Nanobody edits against a GNAT family protein from Bacillales

Target sequence: MILLKDISKKDIMVINGWRNDFELIHLLVAPFRYINLETDEAWFDQYMRNKSSQVRCGIWLKDQEKLIGVVNLINIDNVSRNAEFSIMIGDQDYHNKGIGTLATQLILNHAFVHLNLHRIHLTVLDYNFPAIRLYEKVGFQKEGVLREAIFKDGEYRNVIQFSILKKDFLKGI

Starting nanobody, numbered sequentially along the chain: DVQLQESGGGLVQAGGSLRLSCAASGSLSSFDFVGWWRQAPGKEREFVARIDSRGGTYLADSVKGRFTISIDSAENTLALQMNRLKPEDTAVYYCFALGYHLYWGQGTQVTVSS

The predicted pose of the binder on its target:
């Protein structure tokens, strides 16, 4: 059983550890950087001042009270009613166990039902096959390929654009 | 922590009817959606029917006109009335409830013989 909770300052040390984990970041669009804790603490202070345009949740194992990932809606557009989705399961012991799918379904229900958003989009590296399978299973639809859009670990990589509309999500639940 | 328990599955002849029930340990009316999915052997789980928090009902095209979904608020149970059953309705039927959490039941087998 998992819970989503707004991230708090106490979570930042764990999240910072994940952002410095090359094997994890290799799967994500963001470039790998050495990032000290103070940088992420400063980011959190800014997040606290600018919450209206984003939702950032920790993914928690209920029974263990353990933070294992993050799932986000960012750049919420109040006119066009859309946002960008991202997810990171930071604890590798919980990869490929359906947690990503469940967390994605929960945040999308929040987006479409609680926040009345219309469209959620994401980008994913073309070699991140587990994430691509997850997004297709949940009902995301491929919109295109951004050719060699990201320099990642010494190579230029394609990025795939996906989106899901409220009606698509409702069909899949 | 909400527990969902399905009942009412079984073997039925084509053209027959079954009524599935889902008992919940917490209030079903508190969820954004409650409903049913099914999974036939060798196939992906597929949507059957749901009720939203305003009482709106939604059914898959394949079951419209044959299945009815309802909530008994007094008994706190979700029901799926399945009429004019076909062999292709054979599946394990799962109850679900979605809100701040997503809960699934353990499933009940429905088998429709020709």
């Amino acid at each position: 059983m998992i819970l989503l909770k707004d991230i708090s300052k106490k979570d930042i040390m764990v999240i910072n550890g994940w952002r410095n984990d090359f094997e994890l970041i290799h799967l994500l669009v963001a470039p790998f950087r050495y990032i000290n804790l103070e940088t992420d603490e400063a980011w959190f202070d800014q997040y606290m001042r600018n919450k209206s345009s984003q939702v950032r949740c920790g993914i928690w194992l209920k029974d263990q009270e353990k933070l294992i990932g993050v799932v986000n809606l960012i750049n919420i557009d109040n006119v066009s009613r859309n946002a960008e989705f991202s997810i990171m399961i930071g604890d590798q012991d919980y990869h490929n166990k359906g947690i990503g799918t469940l967390a994605t379904q929960l945040i999308l229900n929040h987006a479409f039902v609680h926040l009345n958003l219309h469209r959620i989009h994401l980008t994913v590296l073309d070699y991140n096959f587990p994430a691509i399978r997850l997004y297709e299973k949940v009902g995301f639809q491929k919109e295109g390929v951004l050719r060699e859009a990201i320099f990642k670990d010494g190579e230029y990589r394609n990025v795939i654009q996906f989106s899901i509309l409220k009606k698509d999500f409702l069909k899949g639940i | 922590d909400v527990q969902l328990q399905e009942s009412g599955g079984g073997l039925v002849q084509a053209g027959g009817s079954l009524r599935l029930s889902c008992a919940a340990s917490g209030s079903l009316s508190s969820f954004d959606f409650v409903g049913w999915w099914r999974q036939a052997p060798g196939k992906e789980r597929e949507f059957v029917a749901r009720i939203d928090s305003r009482g709106g009902t939604y059914l898959a095209d394949s079951v419209k006109g044959r299945f009815t979904i309802s909530i008994d608020s007094a008994e706190n149970t979700l029901a799926l009335q399945m009429n004019r059953l076909k062999p292709e309705d054979t599946a394990v039927y799962y109850c679900f409830a979605l809100g701040y959490h997503l809960y699934w039941g353990q499933g009940t087998q429905v088998t429709v013989s020709s």

All structures and effects reported here came from computation, not measurement.

1. With F33M in CDR1, predicted binding to the target dropped. The binder's F33 had rested against target V113, L170 and I173, whereas the mutant could not be placed reliably. A flat, rigid ring probably fitted this nonpolar patch better than a flexible methionine.

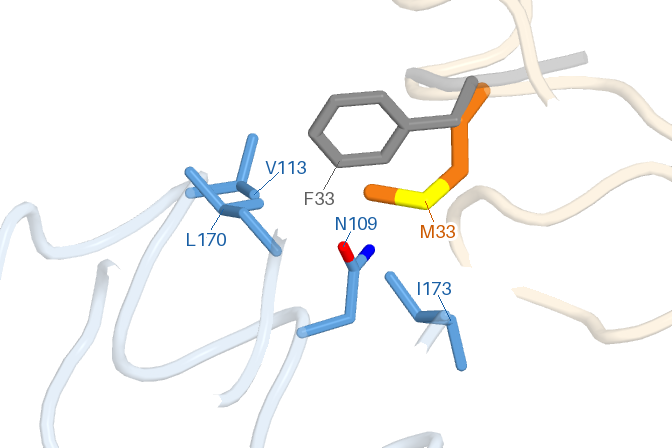
F33M near target V113, L170 and I173, with the old side chain gray, the new one orange and target residues blue. Throughout, dashed lines are the polar contacts of just the one model drawn; the discussion ignores those that don't recur across predictions.

2. The modelled interaction suffered in the mutant carrying D32K, R50E, F96G and Y100Q. Binder D32 had hydrogen-bonded to target N109 and H114, and R50 to the backbone of target L170, while F96 and Y100 had met target I173 and H114, respectively. Two charges were reversed and two rings removed at once, so no single edit could be blamed, and the resulting pose was uncertain.

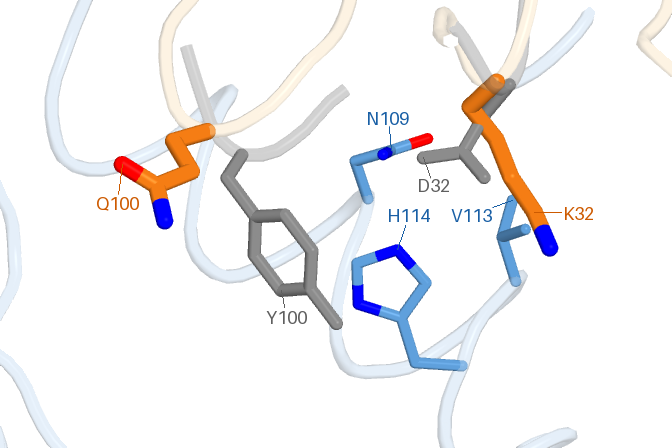
D32K and Y100Q, laid onto the parent's pose, near target N109, V113 and H114.

3. For L102G in CDR3, the predicted binding outlook was negative. The binder's leucine had only grazed the target's helical L102, Q105 and L106, yet without it no dependable complex emerged. Glycine may have cost both nonpolar surface and loop rigidity.

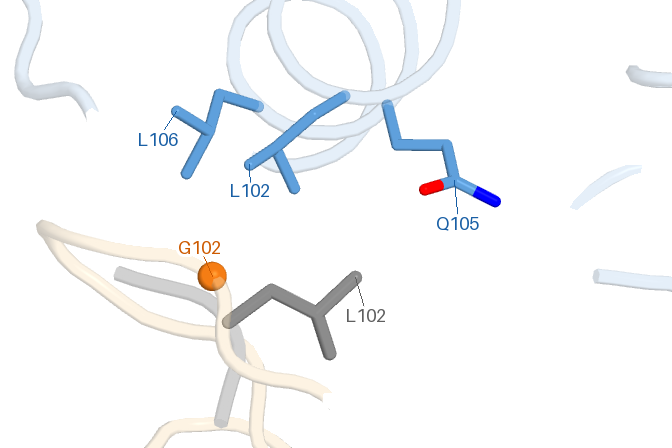
Binder edit L102G near target L102, Q105 and L106.

4. Given Y100V in CDR3, computed binding rose, and this mutant became the parent sequence. The tyrosine had leaned on target H114, while the valine merely brushed target L106. The contacts did not explain the gain, though a compact side chain may have let the loop settle better.

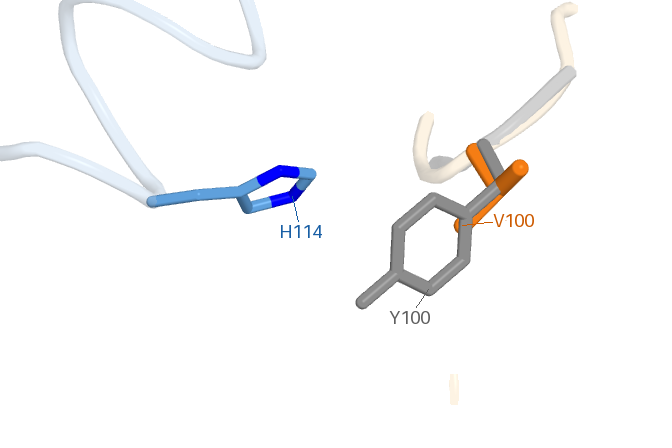
Y100V near target H114.

5. The predicted interaction benefited from the binder edit L102F, which was carried forward. The leucine had contacted target L102, and the phenylalanine reached target Q105 as well. Together with the glycine result, this suggested that a large nonpolar side chain suited this face of the helix.

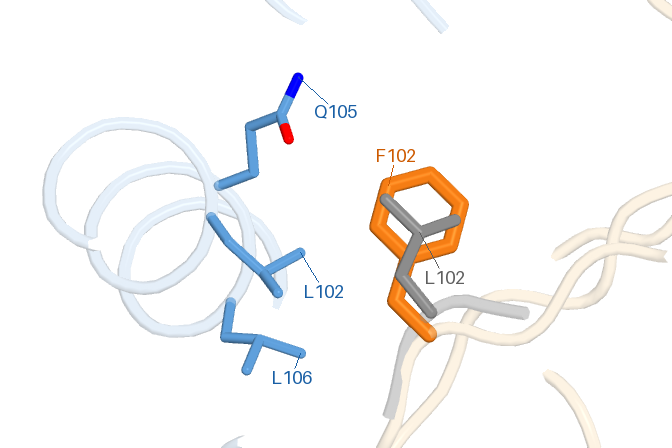
Binder edit L102F near target L102, Q105 and L106.

6. With R50K, L98I, H101A and Y103M together, the modelled outlook was positive, and all four entered the parent sequence. Binder K50 kept the hydrogen bond to the backbone of target L170 and met I173. Binder I98 added target L106 to the leucine's contacts with N109 and I173, while A101 and M103 both reached target M1. Closer nonpolar packing may have outweighed the loss of binder G99's backbone hydrogen bond to target N109, but no edit could be credited alone.

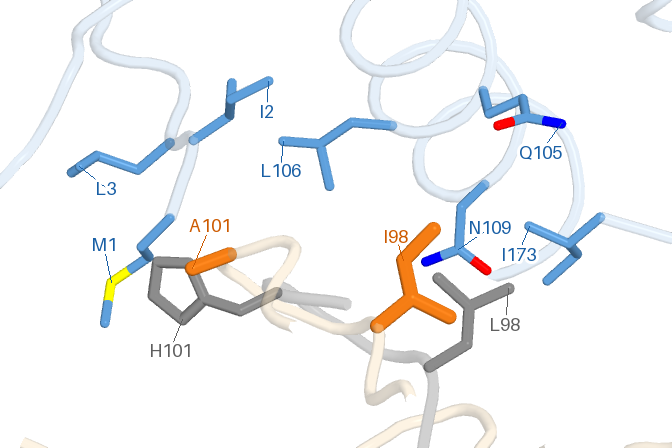
L98I and H101A near target M1, L3, L106, N109 and I173.

7. Given G56N and Y58A in CDR2, predicted binding rose, and both were retained. Binder position 56 made no lasting target contact before or after. Y58 had lain against target L170, whereas the alanine only skimmed L170 and K171, and binder F47 regained a contact with target I173 lost in the previous mutant. Removing the ring may have allowed a better seating, although the two edits were not separated.

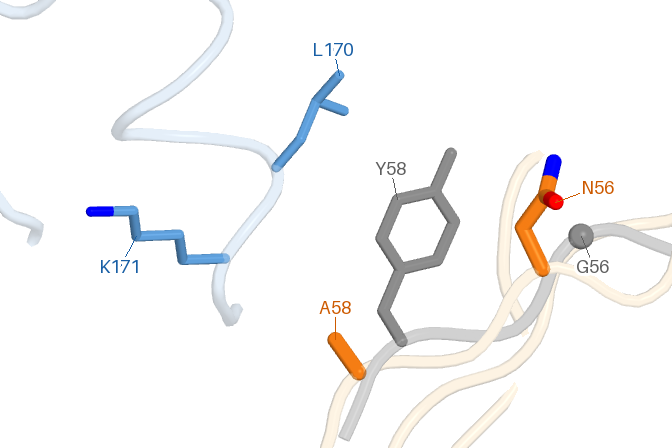
Y58A and G56N near target L170 and K171.

8. In the F33L, I98Q, A101L and M103W mutant, the computed interaction suffered badly. The binder lost its ring beside target V113, L170 and I173, put a polar amide where isoleucine had met L106 and I173, and enlarged two residues facing M1. Any of these could have contributed, and no trustworthy pose remained to tell them apart.

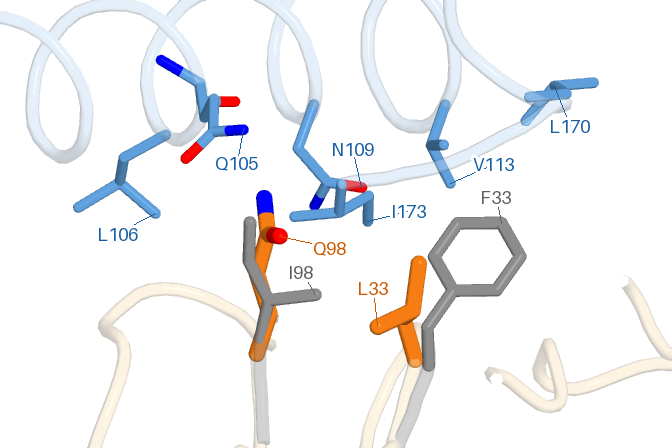
I98Q and F33L, laid onto the parent's pose, near target L106, N109, V113, L170 and I173.

9. For K50I with I98F, the predicted outlook was strongly negative. An isoleucine side chain could not supply the lysine's hydrogen bond to the backbone of target L170, and phenylalanine may have crowded the space among target L106, N109 and I173. Both ideas remained inferences, since the mutant's placement was unreliable.

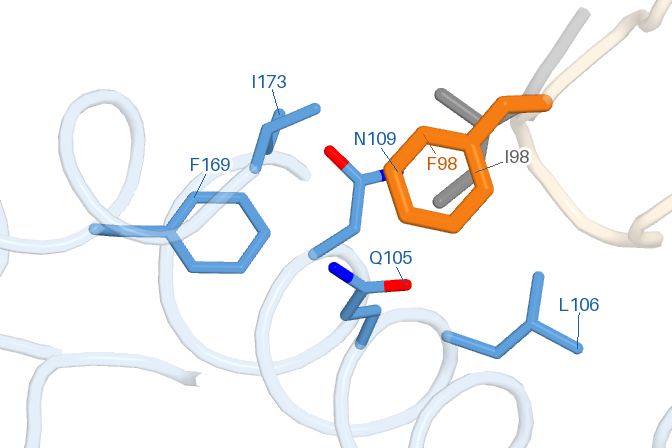
I98F near target L106, N109 and I173.

10. With D32E and I98L, modelled binding dropped sharply. Binder E32 still hydrogen-bonded to target N109 and H114, and L98 kept the isoleucine's partners. The only contact lost was the hydrogen bond from binder W37 to the backbone of target I173. Small changes in length and branching may have shifted the fit, but the contacts explained little of so large a fall.

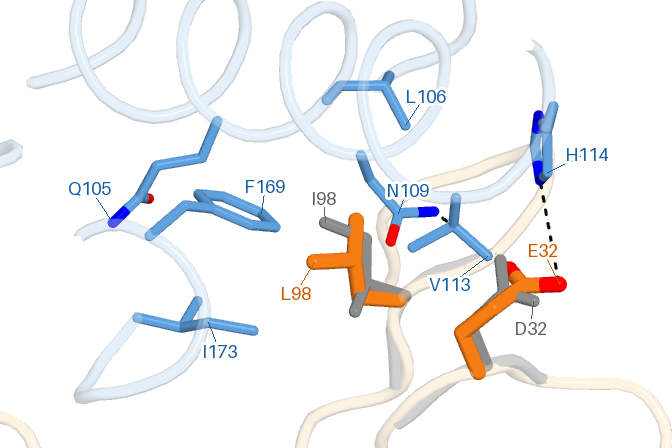
I98L and D32E near target L106, N109, H114 and I173.

11. The predicted interaction suffered greatly with G99I, V100D, A101I and F102V, all in CDR3. In the parent sequence, binder F102 had formed a backbone-to-backbone hydrogen bond with target I2 and contacted target L102, Q105, L106 and I173. Valine probably covered less of that surface, though the added bulk at 99 and 101 or the charge near target L106 could also have mattered. No convincing complex was obtained.

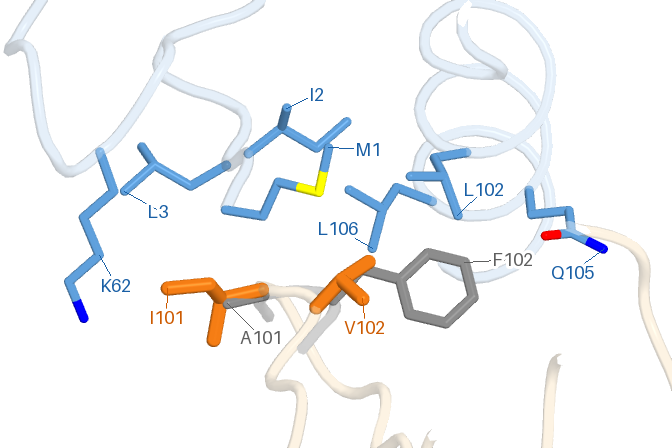
F102V and A101I near target M1, I2, L102, Q105 and L106.

12. For R54E, I98M, V100P and F102Y, the computed outlook was very poor. Binder R54 had made no steady target contact, whereas I98 and F102 had shared target L106 and I173. A flexible methionine, a backbone-constraining proline or an added hydroxyl could each have disturbed CDR3, but the pose was too uncertain to say.

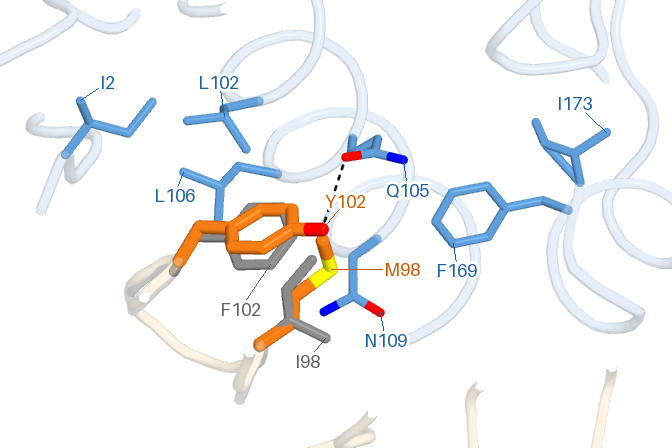
F102Y and I98M near target I2, L102, L106 and I173.

13. Given D32E and V100T, predicted binding fell steeply. The glutamate again kept its hydrogen bonds to target N109 and H114, and the threonine lightly touched target L4 and L106, where valine had brushed L106 and H114. These contacts did not account for the fall. D32E was shared with mutant 10, which cast suspicion on the longer acid without isolating it.

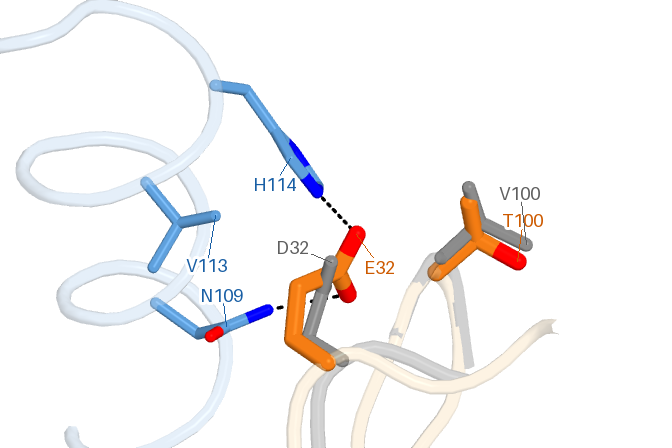
D32E and V100T near target N109, V113 and H114.

14. The modelled interaction suffered severely from D32S alone. The serine kept the hydrogen bond to target N109 but lost the one to H114. Binder W37 also lost its bond to the backbone of target I173, and a new bond from binder K50 to the backbone of target F169 did not compensate. Together with the glutamate mutants, this suggested that bridging N109 and H114 worked best with a carboxylate of aspartate's length.

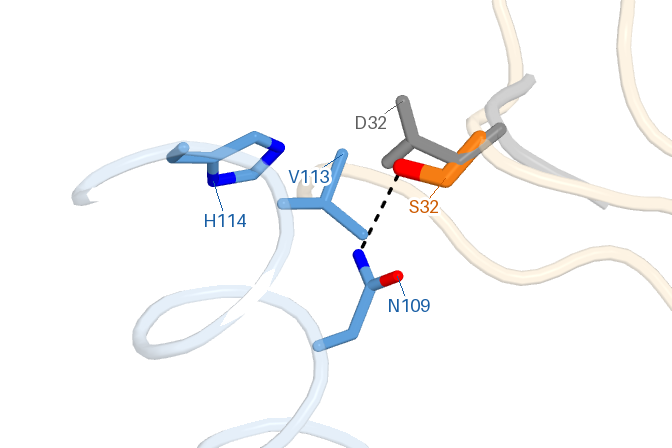
D32S near target N109, V113 and H114.

15. With D32H, G99R, V100Y and F102L, the predicted outlook was strongly negative, and the binder could not be positioned with confidence. The mutant reversed the favorable edits of mutants 4 and 5, removed the carboxylate facing target N109 and H114, and put a long cation where glycine had skirted L106. Several penalties probably added up.

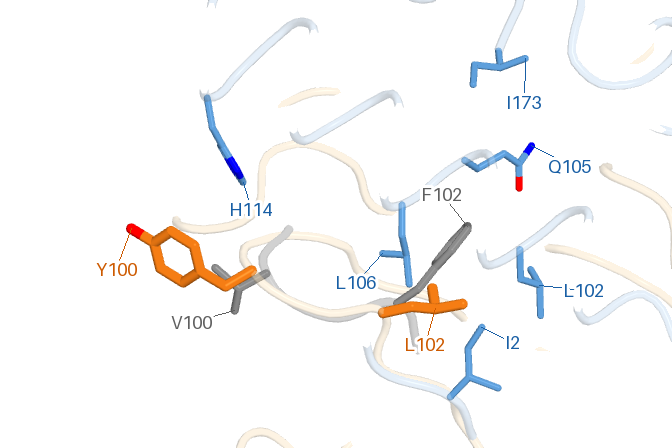
F102L and V100Y near target L102, Q105, L106 and H114.

16. Given N56G, V100E, F102Y and M103Y, computed binding dropped heavily. Binder G56 stayed clear of the target, E100 grazed target L106, and Y103 kept target M1. Binder Y102 gained a hydrogen bond to target Q105, and E44 a salt bridge to target R133. However, binder F33, W37 and residue 102 all lost interactions with target I173, and K50's bond moved from target L170 to F169. The new polar contacts apparently could not offset a looser hold on the target's C-terminal end.

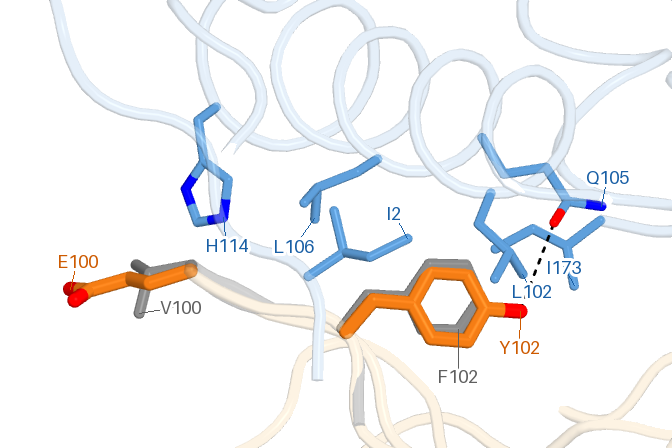
F102Y and V100E near target L102, Q105, L106 and I173.

17. The predicted interaction suffered with F33H. The histidine gained a hydrogen bond to target N109 and kept I173, but gave up V113 and L170, while binder I98 lost target I173. As with methionine, the likely cause was poorer coverage of the nonpolar patch.

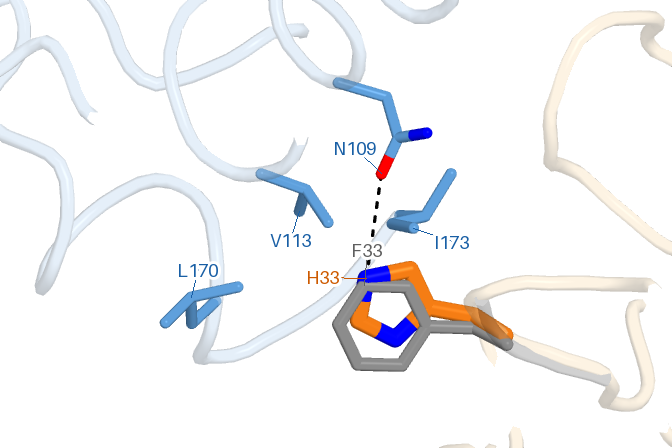
F33H near target N109, V113, L170 and I173.

The best design overall was mutant 7, which carried R50K, G56N, Y58A, L98I, Y100V, H101A, L102F and Y103M. Its complex was modelled with confidence, and it was predicted to bind far better than the starting nanobody.

Final sequence: DVQLQESGGGLVQAGGSLRLSCAASGSLSSFDFVGWWRQAPGKEREFVAKIDSRGNTALADSVKGRFTISIDSAENTLALQMNRLKPEDTAVYYCFAIGVAFMWGQGTQVTVSS

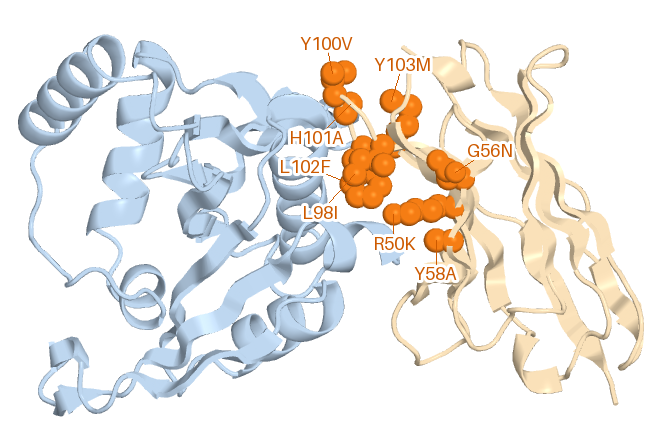
The whole final complex, with the target pale blue, the binder pale orange and side chains that differ from the start as orange spheres.

The predictions favored a binder that surrounded the target's terminal I173 with nonpolar side chains, here F33, F47, F96, I98 and F102, while W37 and K50 hydrogen-bonded to the backbones of target I173 and L170. Single edits supported phenylalanine at 33 against target V113 and L170, phenylalanine at 102 against target L102, Q105 and L106, aspartate at 32 bridging target N109 and H114, and compact valine at 100. Support for K50, I98, A58 and the A101 and M103 pair beside target M1 came only from combined edits. At the margins, binder D1 and E44 formed salt bridges with target K62 and K137.

The predictions disfavored replacing the aspartate, shrinking either phenylalanine and, less certainly, adding polarity or bulk at binder positions 98 to 101. Extra hydrogen bonds did not rescue mutants that gave up nonpolar contacts around target I173.